The target was a NUDIX domain-containing protein: MNSRTIVSAIIEKDNKLLFGRKSPNIGPYPNTWHLLGGGMKKNETFESAVRREVKEEANIDVEIIEKVGVDEDDEPNKHGQLTHYIFHVYKVRYISGEIKPGDDITELKWIDKDKINELDLCRPSKKLFSD

The starting antibody Fv (chains numbered sequentially, H: for heavy, L: for light, target residues unprefixed) was: VH: EVQLVESGGGLVQPGGSLRLSCAASGFTFRNIHMHWVRQAPGKGLEWVGWIYPEYKLKNYADSVKGRFTISADTSKNTAYLQMNSLRAEDTAVYYCAREAIDPETGRSIFDTFEYWGQGTLVTVSS VL: DIQMTQSPSSLSASVGDRVTITCRASQDSFEAEAWYQQKPGKAPKLLIYSASTLQSGVPSRFSGSGSGTDFTLTISSLQPEDFATYYCQQQFGAQSTFGQGTKVEIK

The predicted pose of the binder on its target:
Amino acid sequence: MNSRTIVSAIIEKDNKLLFGRKSPNIGPYPNTWHLLGGGMKKNETFESAVRREVKEEANIDVEIIEKVGVDEDDEPNKHGQLTHYIFHVYKVRYISGEIKPGDDITELKWIDKDKINELDLCRPSKKLFSD
Amino acid sequence: EVQLVESGGGLVQPGGSLRLSCAASGFTFRNIHMHWVRQAPGKGLEWVGWIYPEYKLKNYADSVKGRFTISADTSKNTAYLQMNSLRAEDTAVYYCAREAIDPETGRSIFDTFEYWGQGTLVTVSS
Amino acid sequence: DIQMTQSPSSLSASVGDRVTITCRASQDSFEAEAWYQQKPGKAPKLLIYSASTLQSGVPSRFSGSGSGTDFTLTISSLQPEDFATYYCQQQFGAQSTFGQGTKVEIK
Repeated sequence: MNSRTIVSAIIEKDNKLLFGRKSPNIGPYPNTWHLLGGGMKKNETFESAVRREVKEEANIDVEIIEKVGVDEDDEPNKHGQLTHYIFHVYKVRYISGEIKPGDDITELKWIDKDKINELDLCRPSKKLFSD
Repeated sequence: EVQLVESGGGLVQPGGSLRLSCAASGFTFRNIHMHWVRQAPGKGLEWVGWIYPEYKLKNYADSVKGRFTISADTSKNTAYLQMNSLRAEDTAVYYCAREAIDPETGRSIFDTFEYWGQGTLVTVSS
Repeated sequence: DIQMTQSPSSLSASVGDRVTITCRASQDSFEAEAWYQQKPGKAPKLLIYSASTLQSGVPSRFSGSGSGTDFTLTISSLQPEDFATYYCQQQFGAQSTFGQGTKVEIK
């Protein structure tokens, strides 16, 4: 089974968190809301990858606050191959920029922290924010 | 300064339940994980799970998933471990642990256990 | 789960000896690894984190090294208070895991 390490960002602005959604058939977890993030580049730190992915996907600048955990899940990739994903999850704070969907992201949404479970979340985010 | 005190251990029959408490003092729950780690008599350490109280984020070892639940009450500065469907192999001393703080950044260092309680013994036996 | 295979399971040594304990992770864990000391009836004590960073208050005779899959704890000159059980821990995976322990006994 393929294994892939990715970074995920819990992006805070005031009392809201930012989630994204991709078009169907792009990457894992189709048609669900997820944290922004992605794979590591060669010789890249986790914190650098977080800043880069957030900039690429949402066009905003963030500051790293802390690592909040590591999570895992098995999901078919876009080729149908079952892949073991390891998510290094970071809390980050919004600094500047107007959100603009980029890369594979088609929608971005600021969600009040107390309403996160009203979204159709991808499986890793359901686990991460379950209460 | 920093102190963790576990309580709630005891003798329980297989299939039973217990709730452990970890009372914290010398710090408050904020941007920090609280962990549970157990040690069966004469055996090594086994991580049980963690909670990050601010977002109520949680994770568990596979050996306890579906049976154990970690929670926290930030107003009481206390973490809890609810153990259900207990088995003989759950017999252990249960420790709660707090992560180390990096002195340069003030941030917790993930999965790095600087402070430990004294432990509370759970015995699962008929 | 990332498995930690600790070696040896026990050793006998004399005061003043150089002691080396190794851990092998089942997959690349970068430098996300720690070492603990435990004496009978006591909670574990943190010695090393991030593979090589010495915890405050830990004597400088303790050192850690390694990255990726192979990690080492070294005690440069064993002291009477160092007879204990030592555990490695990986901190990279979704579930933290410990090695099975190494008991260091007086010869």

All structures and effects on binding described here were computed, and none was measured experimentally.

## Step 1: H:Phe113 in CDR-H3

The first change was H:F113L, and predicted binding improved. Neither the phenylalanine nor the leucine made steady contact with the target. The new contact appeared in CDR-H2, where H:Tyr55 came to rest against Phe129 of the target. A smaller residue near the base of CDR-H3 may have let the loops settle differently, but the contacts did not establish a cause. The variant became the parent for the next step.

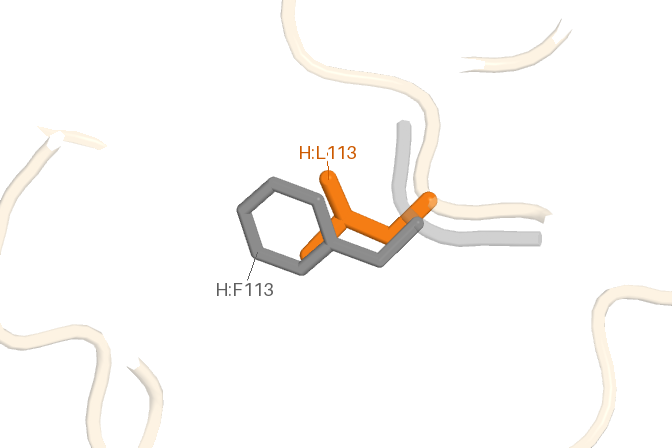
H:F113L, with the old side chain in gray and the new in orange; target residues, blue in close-ups, were too distant to be drawn here. Throughout, dashed lines are the polar contacts of just the one model drawn; the discussion ignores those that don't recur across predictions.

## Step 2: H:Phe110 in CDR-H3

For the H:F110P variant, binding was expected to be far weaker than the parent's. The phenylalanine had lain across Lys67, Gly69 and Val70 on a target strand, where glycine's lack of a side chain leaves room for a flat ring. With proline, the antibody could no longer be placed reliably on the target. Proline both removed the ring and constrained the loop backbone, and either could have contributed. The change was dropped.

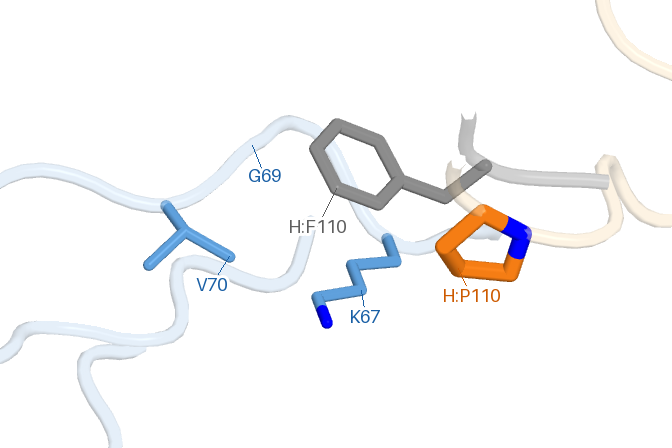
H:F110P beside target residues Lys67, Gly69 and Val70.

## Step 3: H:Leu57 in CDR-H2

H:L57N yielded a binder predicted to grip the target about as firmly as the parent. Asparagine kept the leucine's contact with Leu128 and added a hydrogen bond to the Val68 backbone. Nearby, H:Tyr55 gained contact with Val68, while H:Lys56 lost its salt bridge to Asp131. The gains and losses apparently cancelled, and leucine stayed.

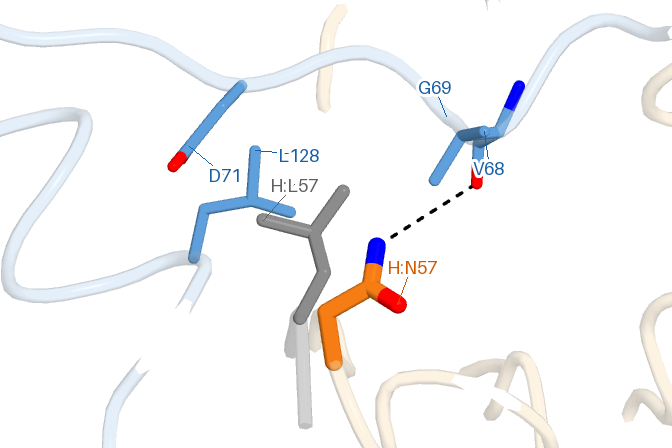
H:L57N among target residues Val68, Gly69, Asp71 and Leu128.

## Step 4: L:Ala94 in CDR-L3

Next came L:A94V, and modelled binding improved. Alanine had touched Val70, Asp71 and Glu72, whereas valine kept steady contact only with Glu72. Elsewhere, H:Arg107 now sat near the similarly charged Arg51. Valine offers more nonpolar surface and may have steadied the loop, but these contacts did not explain the gain. The change was carried forward.

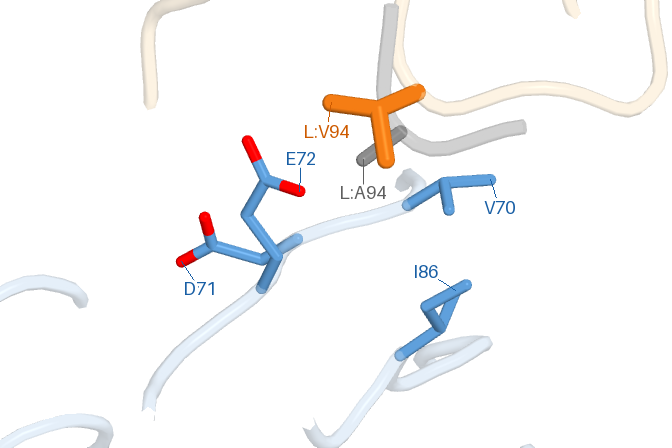
L:A94V with target residues Val70, Asp71, Glu72 and Ile86.

## Step 5: H:Arg107 in CDR-H3

With H:R107W, the expectation was weaker binding than the parent's. Arginine had formed a salt bridge with Glu47, leaned on Ile64 and hydrogen-bonded to that residue's backbone. Tryptophan removed the like-charge approach to Arg51, but merely rested against Ile65. Nonpolar bulk seemed a poor substitute for a flexible donor able to reach the strand's backbone, and arginine was kept.

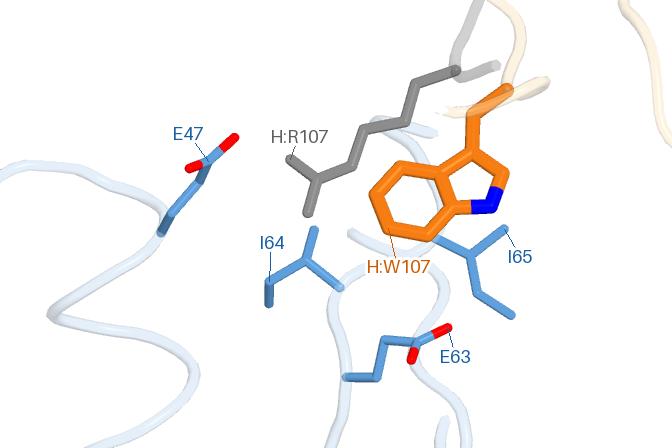
H:R107W near target residues Glu47, Glu63, Ile64 and Ile65.

## Step 6: H:Asn31 in CDR-H1

H:N31L gave a binder whose computed hold roughly matched the parent's. Asparagine and leucine alike only grazed Glu66 and Lys91. H:Tyr52 traded its packing against Glu66 for a hydrogen bond to Lys91, and H:Arg107 was no longer close to Arg51. This peripheral position appeared to care little about polarity, and the change was not adopted.

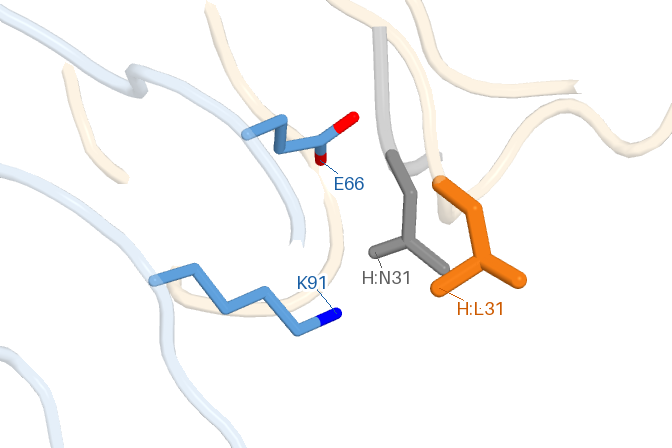
H:N31L alongside target residues Glu66 and Lys91.

## Step 7: H:His33 in CDR-H1

The change here was H:H33W, and predicted binding worsened sharply. Histidine had sat against Val68 and hydrogen-bonded to its backbone. With tryptophan, no dependable bound arrangement emerged. The larger indole probably could not fit so close to the strand while preserving that bond. The parent stood.

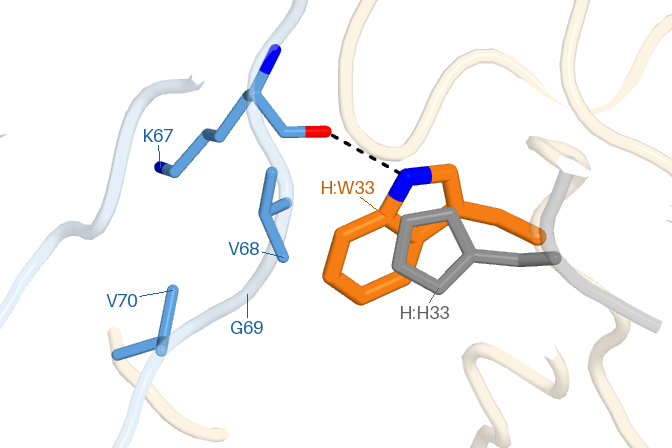
H:H33W by the target strand from Lys67 to Val70.

## Step 8: Lysine at H:107

For the H:R107K variant, binding was expected to be on par with the parent's. Lysine kept the hydrogen bond to the Ile64 backbone and shifted its packing from Ile64 to Ile65, losing both the Glu47 salt bridge and the proximity to Arg51. Since tryptophan had lost the backbone bond as well, the comparison suggested that this bond mattered more than the salt bridge. Arginine remained.

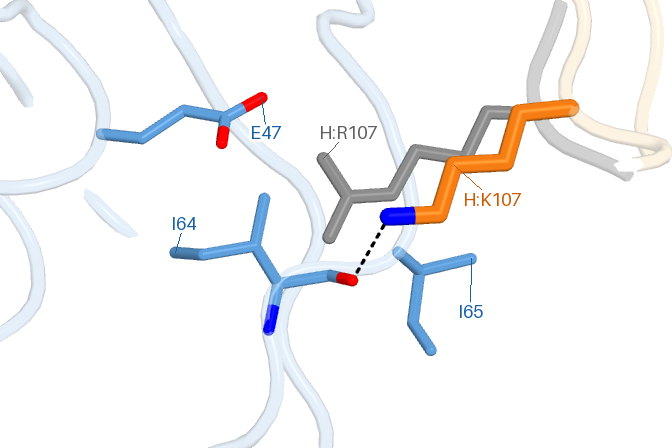
H:R107K with target residues Glu47, Ile64 and Ile65.

## Step 9: Leucine at H:110

H:F110L produced a binder predicted to hold the target far less firmly than the parent. Where phenylalanine had covered Lys67, Gly69 and Val70, leucine left the placement of the antibody uncertain. Leucine is hydrophobic and lacks proline's backbone constraint, so the two results together pointed to a need for the broad aromatic face itself. Phenylalanine was retained.

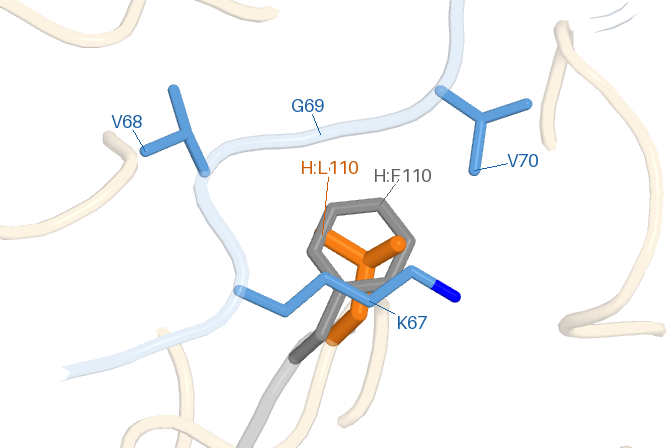
H:F110L next to target residues Lys67, Val68, Gly69 and Val70.

## Step 10: H:His33 and H:Tyr52

This step concerned the pair H:H33N/H:Y52R, and predicted binding improved. In CDR-H1, asparagine preserved the hydrogen bond to the Val68 backbone while giving up histidine's packing. In CDR-H2, arginine still lay against Val68 and replaced tyrosine's hydrogen bond and packing at Glu66 with a salt bridge, although it came close to the positive Lys91.

Farther away, the framework residue H:Lys65 paired with Glu72, the H:Ser108 backbone bonded to Glu66, and L:Phe30 reached Phe46. H:Glu54 lost a salt bridge to the target's Lys113, and H:Arg107 no longer leaned on Ile64 or approached Arg51. Better charge pairing plausibly helped, but neither change could be credited alone. Both entered the new parent.

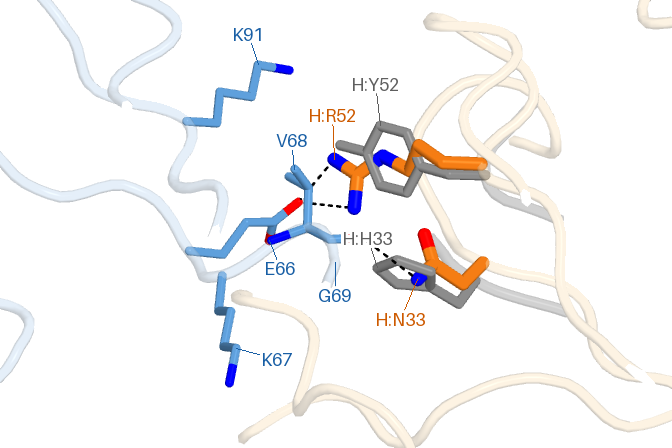
H:H33N/H:Y52R with target residues Glu66 to Gly69 and Lys91.

## Step 11: H:Thr105 in CDR-H3

For H:T105K, expected binding was about level with the parent's. Neither residue engaged the target steadily, so the added charge found no partner there. H:Arg107 lost its hydrogen bond to the Ile65 backbone without evident cost. Threonine stayed.

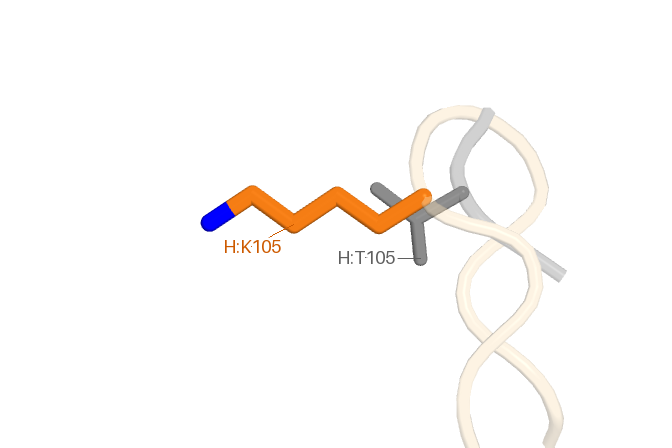
H:T105K, with no target residue near enough to be drawn.

## Step 12: L:Gly93 in CDR-L3

L:G93I yielded a binder with a weaker modelled grip than the parent's. Glycine had only brushed Val70, while isoleucine made contact with Ile86. L:Glu31 also gained a salt bridge to Lys67, and H:Tyr55 touched Val68. However, both L:Phe30 and L:Phe92 came off Phe46, the H:Ser108 backbone lost its bond to Glu66, and H:Glu54 approached that same acidic residue. The branched side chain may have reshaped the loop at the expense of the aromatic cluster. Glycine was kept.

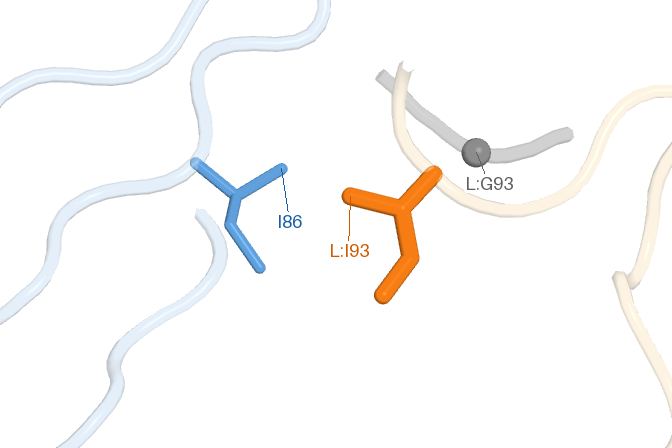
L:G93I beside target residue Ile86.

## Step 13: Valine at H:57

Then came H:L57V, and predicted binding held about steady. Leucine had by now been contacting Val68, Asp71 and Leu128; valine kept only Leu128 and added Phe129. Among the surrounding shifts, H:Lys58 bonded to the Ser130 backbone, H:Tyr55 exchanged Leu128 for Leu17, and H:Lys65 lost its salt bridge to Glu72. As with asparagine, the position seemed accommodating. The parent was unchanged.

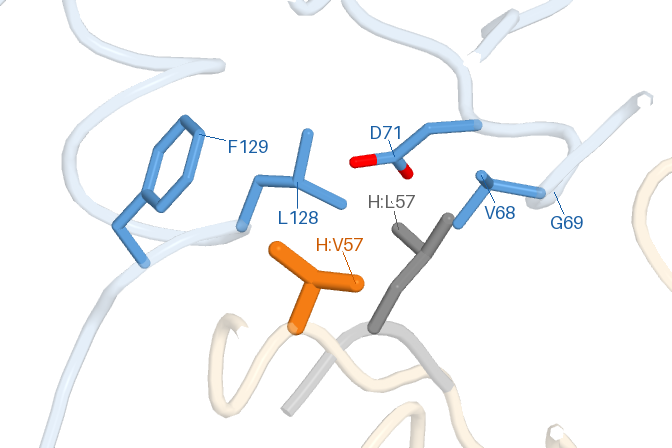
H:L57V among target residues Val68, Gly69, Asp71, Leu128 and Phe129.

## Step 14: H:Glu104 in CDR-H3

The H:E104R variant was expected to bind about as well as the parent. Neither side chain had a lasting target contact, which probably explained why reversing the charge mattered so little. H:Tyr55 lost its packing against Lys91, and the change was not carried forward.

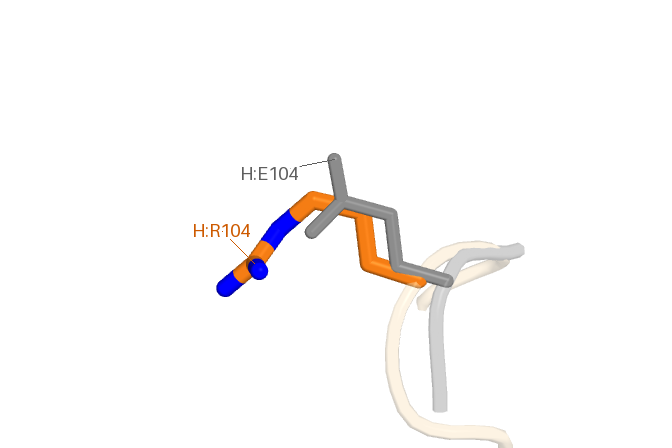
H:E104R, too far from the target for any of its residues to be drawn.

## Step 15: H:Arg52 in CDR-H2

H:R52Q gave a binder predicted to grip far less firmly than the parent. Glutamine still touched Val68, but the salt bridge to Glu66 disappeared, as did the H:Ser108 backbone bond to it. H:Tyr55 also lost its hydrogen bond to Glu12 and its contact with Lys91. New packing of H:Tyr55 on Val68 and H:Leu57 on Gly69 did not compensate.

Both tyrosine and arginine had engaged Glu66, so the shorter glutamine's failure to do so was a likely cause. This supported keeping arginine, without showing how much of the earlier paired gain it had supplied.

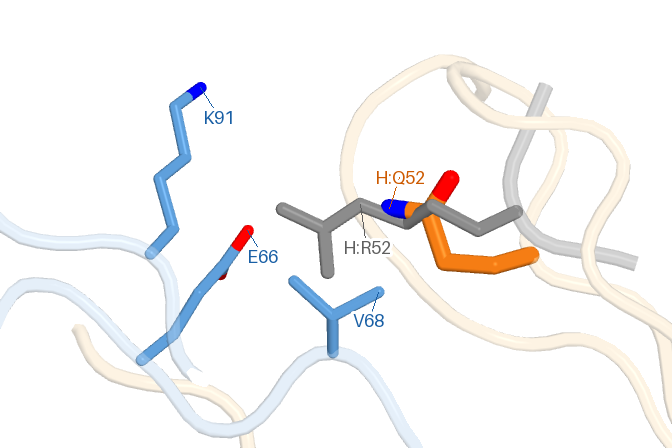
H:R52Q with target residues Glu66, Val68 and Lys91.

## Step 16: H:Ser108 and L:Ala32

The changes here were H:S108K/L:A32E, and computed binding worsened. In CDR-H3, serine had hydrogen-bonded to Glu66 through both backbone and side chain; lysine replaced these bonds with packing and a salt bridge. The CDR-L1 position made no steady target contact as either alanine or glutamate. H:Tyr55 gained Val68 but lost its bond to Glu12, while H:Arg107 stopped packing against Ile65 and H:Phe110 against Val68. The longer lysine may have disturbed a close fit, though the added glutamate could also have been responsible. Neither was kept.

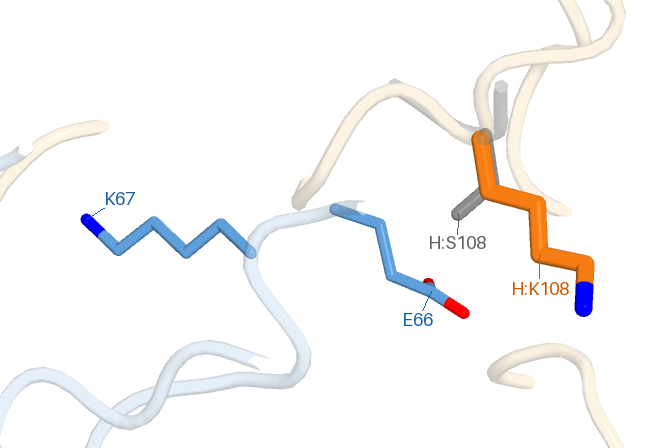
H:S108K beside target residues Glu66 and Lys67.

## The resulting design

The best design came from step 10 and carried H:H33N/H:Y52R/H:F113L/L:A94V. It was predicted to bind far better than the starting antibody, with a confidently modelled interface.

Its sequence was: VH: EVQLVESGGGLVQPGGSLRLSCAASGFTFRNINMHWVRQAPGKGLEWVGWIRPEYKLKNYADSVKGRFTISADTSKNTAYLQMNSLRAEDTAVYYCAREAIDPETGRSIFDTLEYWGQGTLVTVSS VL: DIQMTQSPSSLSASVGDRVTITCRASQDSFEAEAWYQQKPGKAPKLLIYSASTLQSGVPSRFSGSGSGTDFTLTISSLQPEDFATYYCQQQFGVQSTFGQGTKVEIK

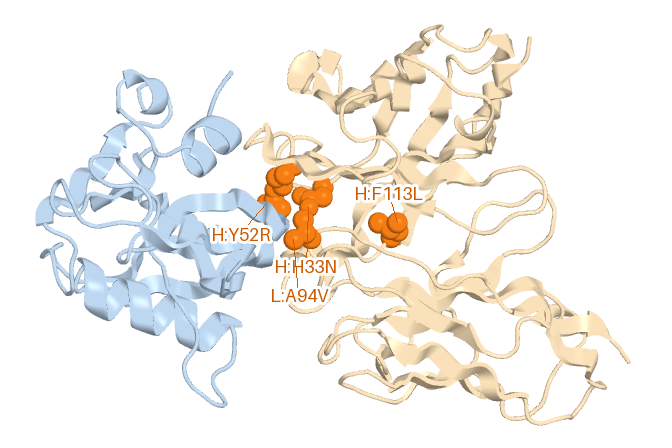
The whole final complex, with the target in pale blue, the binder in pale orange and the side chains that differ from the start as orange spheres.

## What the target wanted

The predictions favored a binder that followed the target strand from Ile64 to Glu72, covering its surface and bonding to its backbone. That meant an aromatic ring at H:110 over Lys67 to Val70, a compact hydrogen-bonding residue at H:33 for the Val68 backbone, and a long donor, arginine or lysine, at H:107 for the Ile64 backbone. Glu66 was best served by arginine at H:52, in the company of H:Asn33, with a small polar serine at H:108.

On the flanks, the favored design set H:Tyr55 against Ile10, Leu128 and Phe129 with a hydrogen bond to Glu12, and gathered L:Phe30 and L:Phe92 around Phe46. Valine at L:94 and leucine at H:113 each improved predicted binding for reasons the contacts left open, while H:31, H:57, H:104 and H:105 tolerated the substitutions tried.

The predictions went against proline or leucine at H:110, tryptophan at H:33 or H:107, glutamine at H:52, isoleucine in place of L:Gly93, and the pair H:S108K/L:A32E. They tended to disfavor added bulk or charge when it came at the cost of existing backbone bonds and aromatic packing, even where a new contact formed.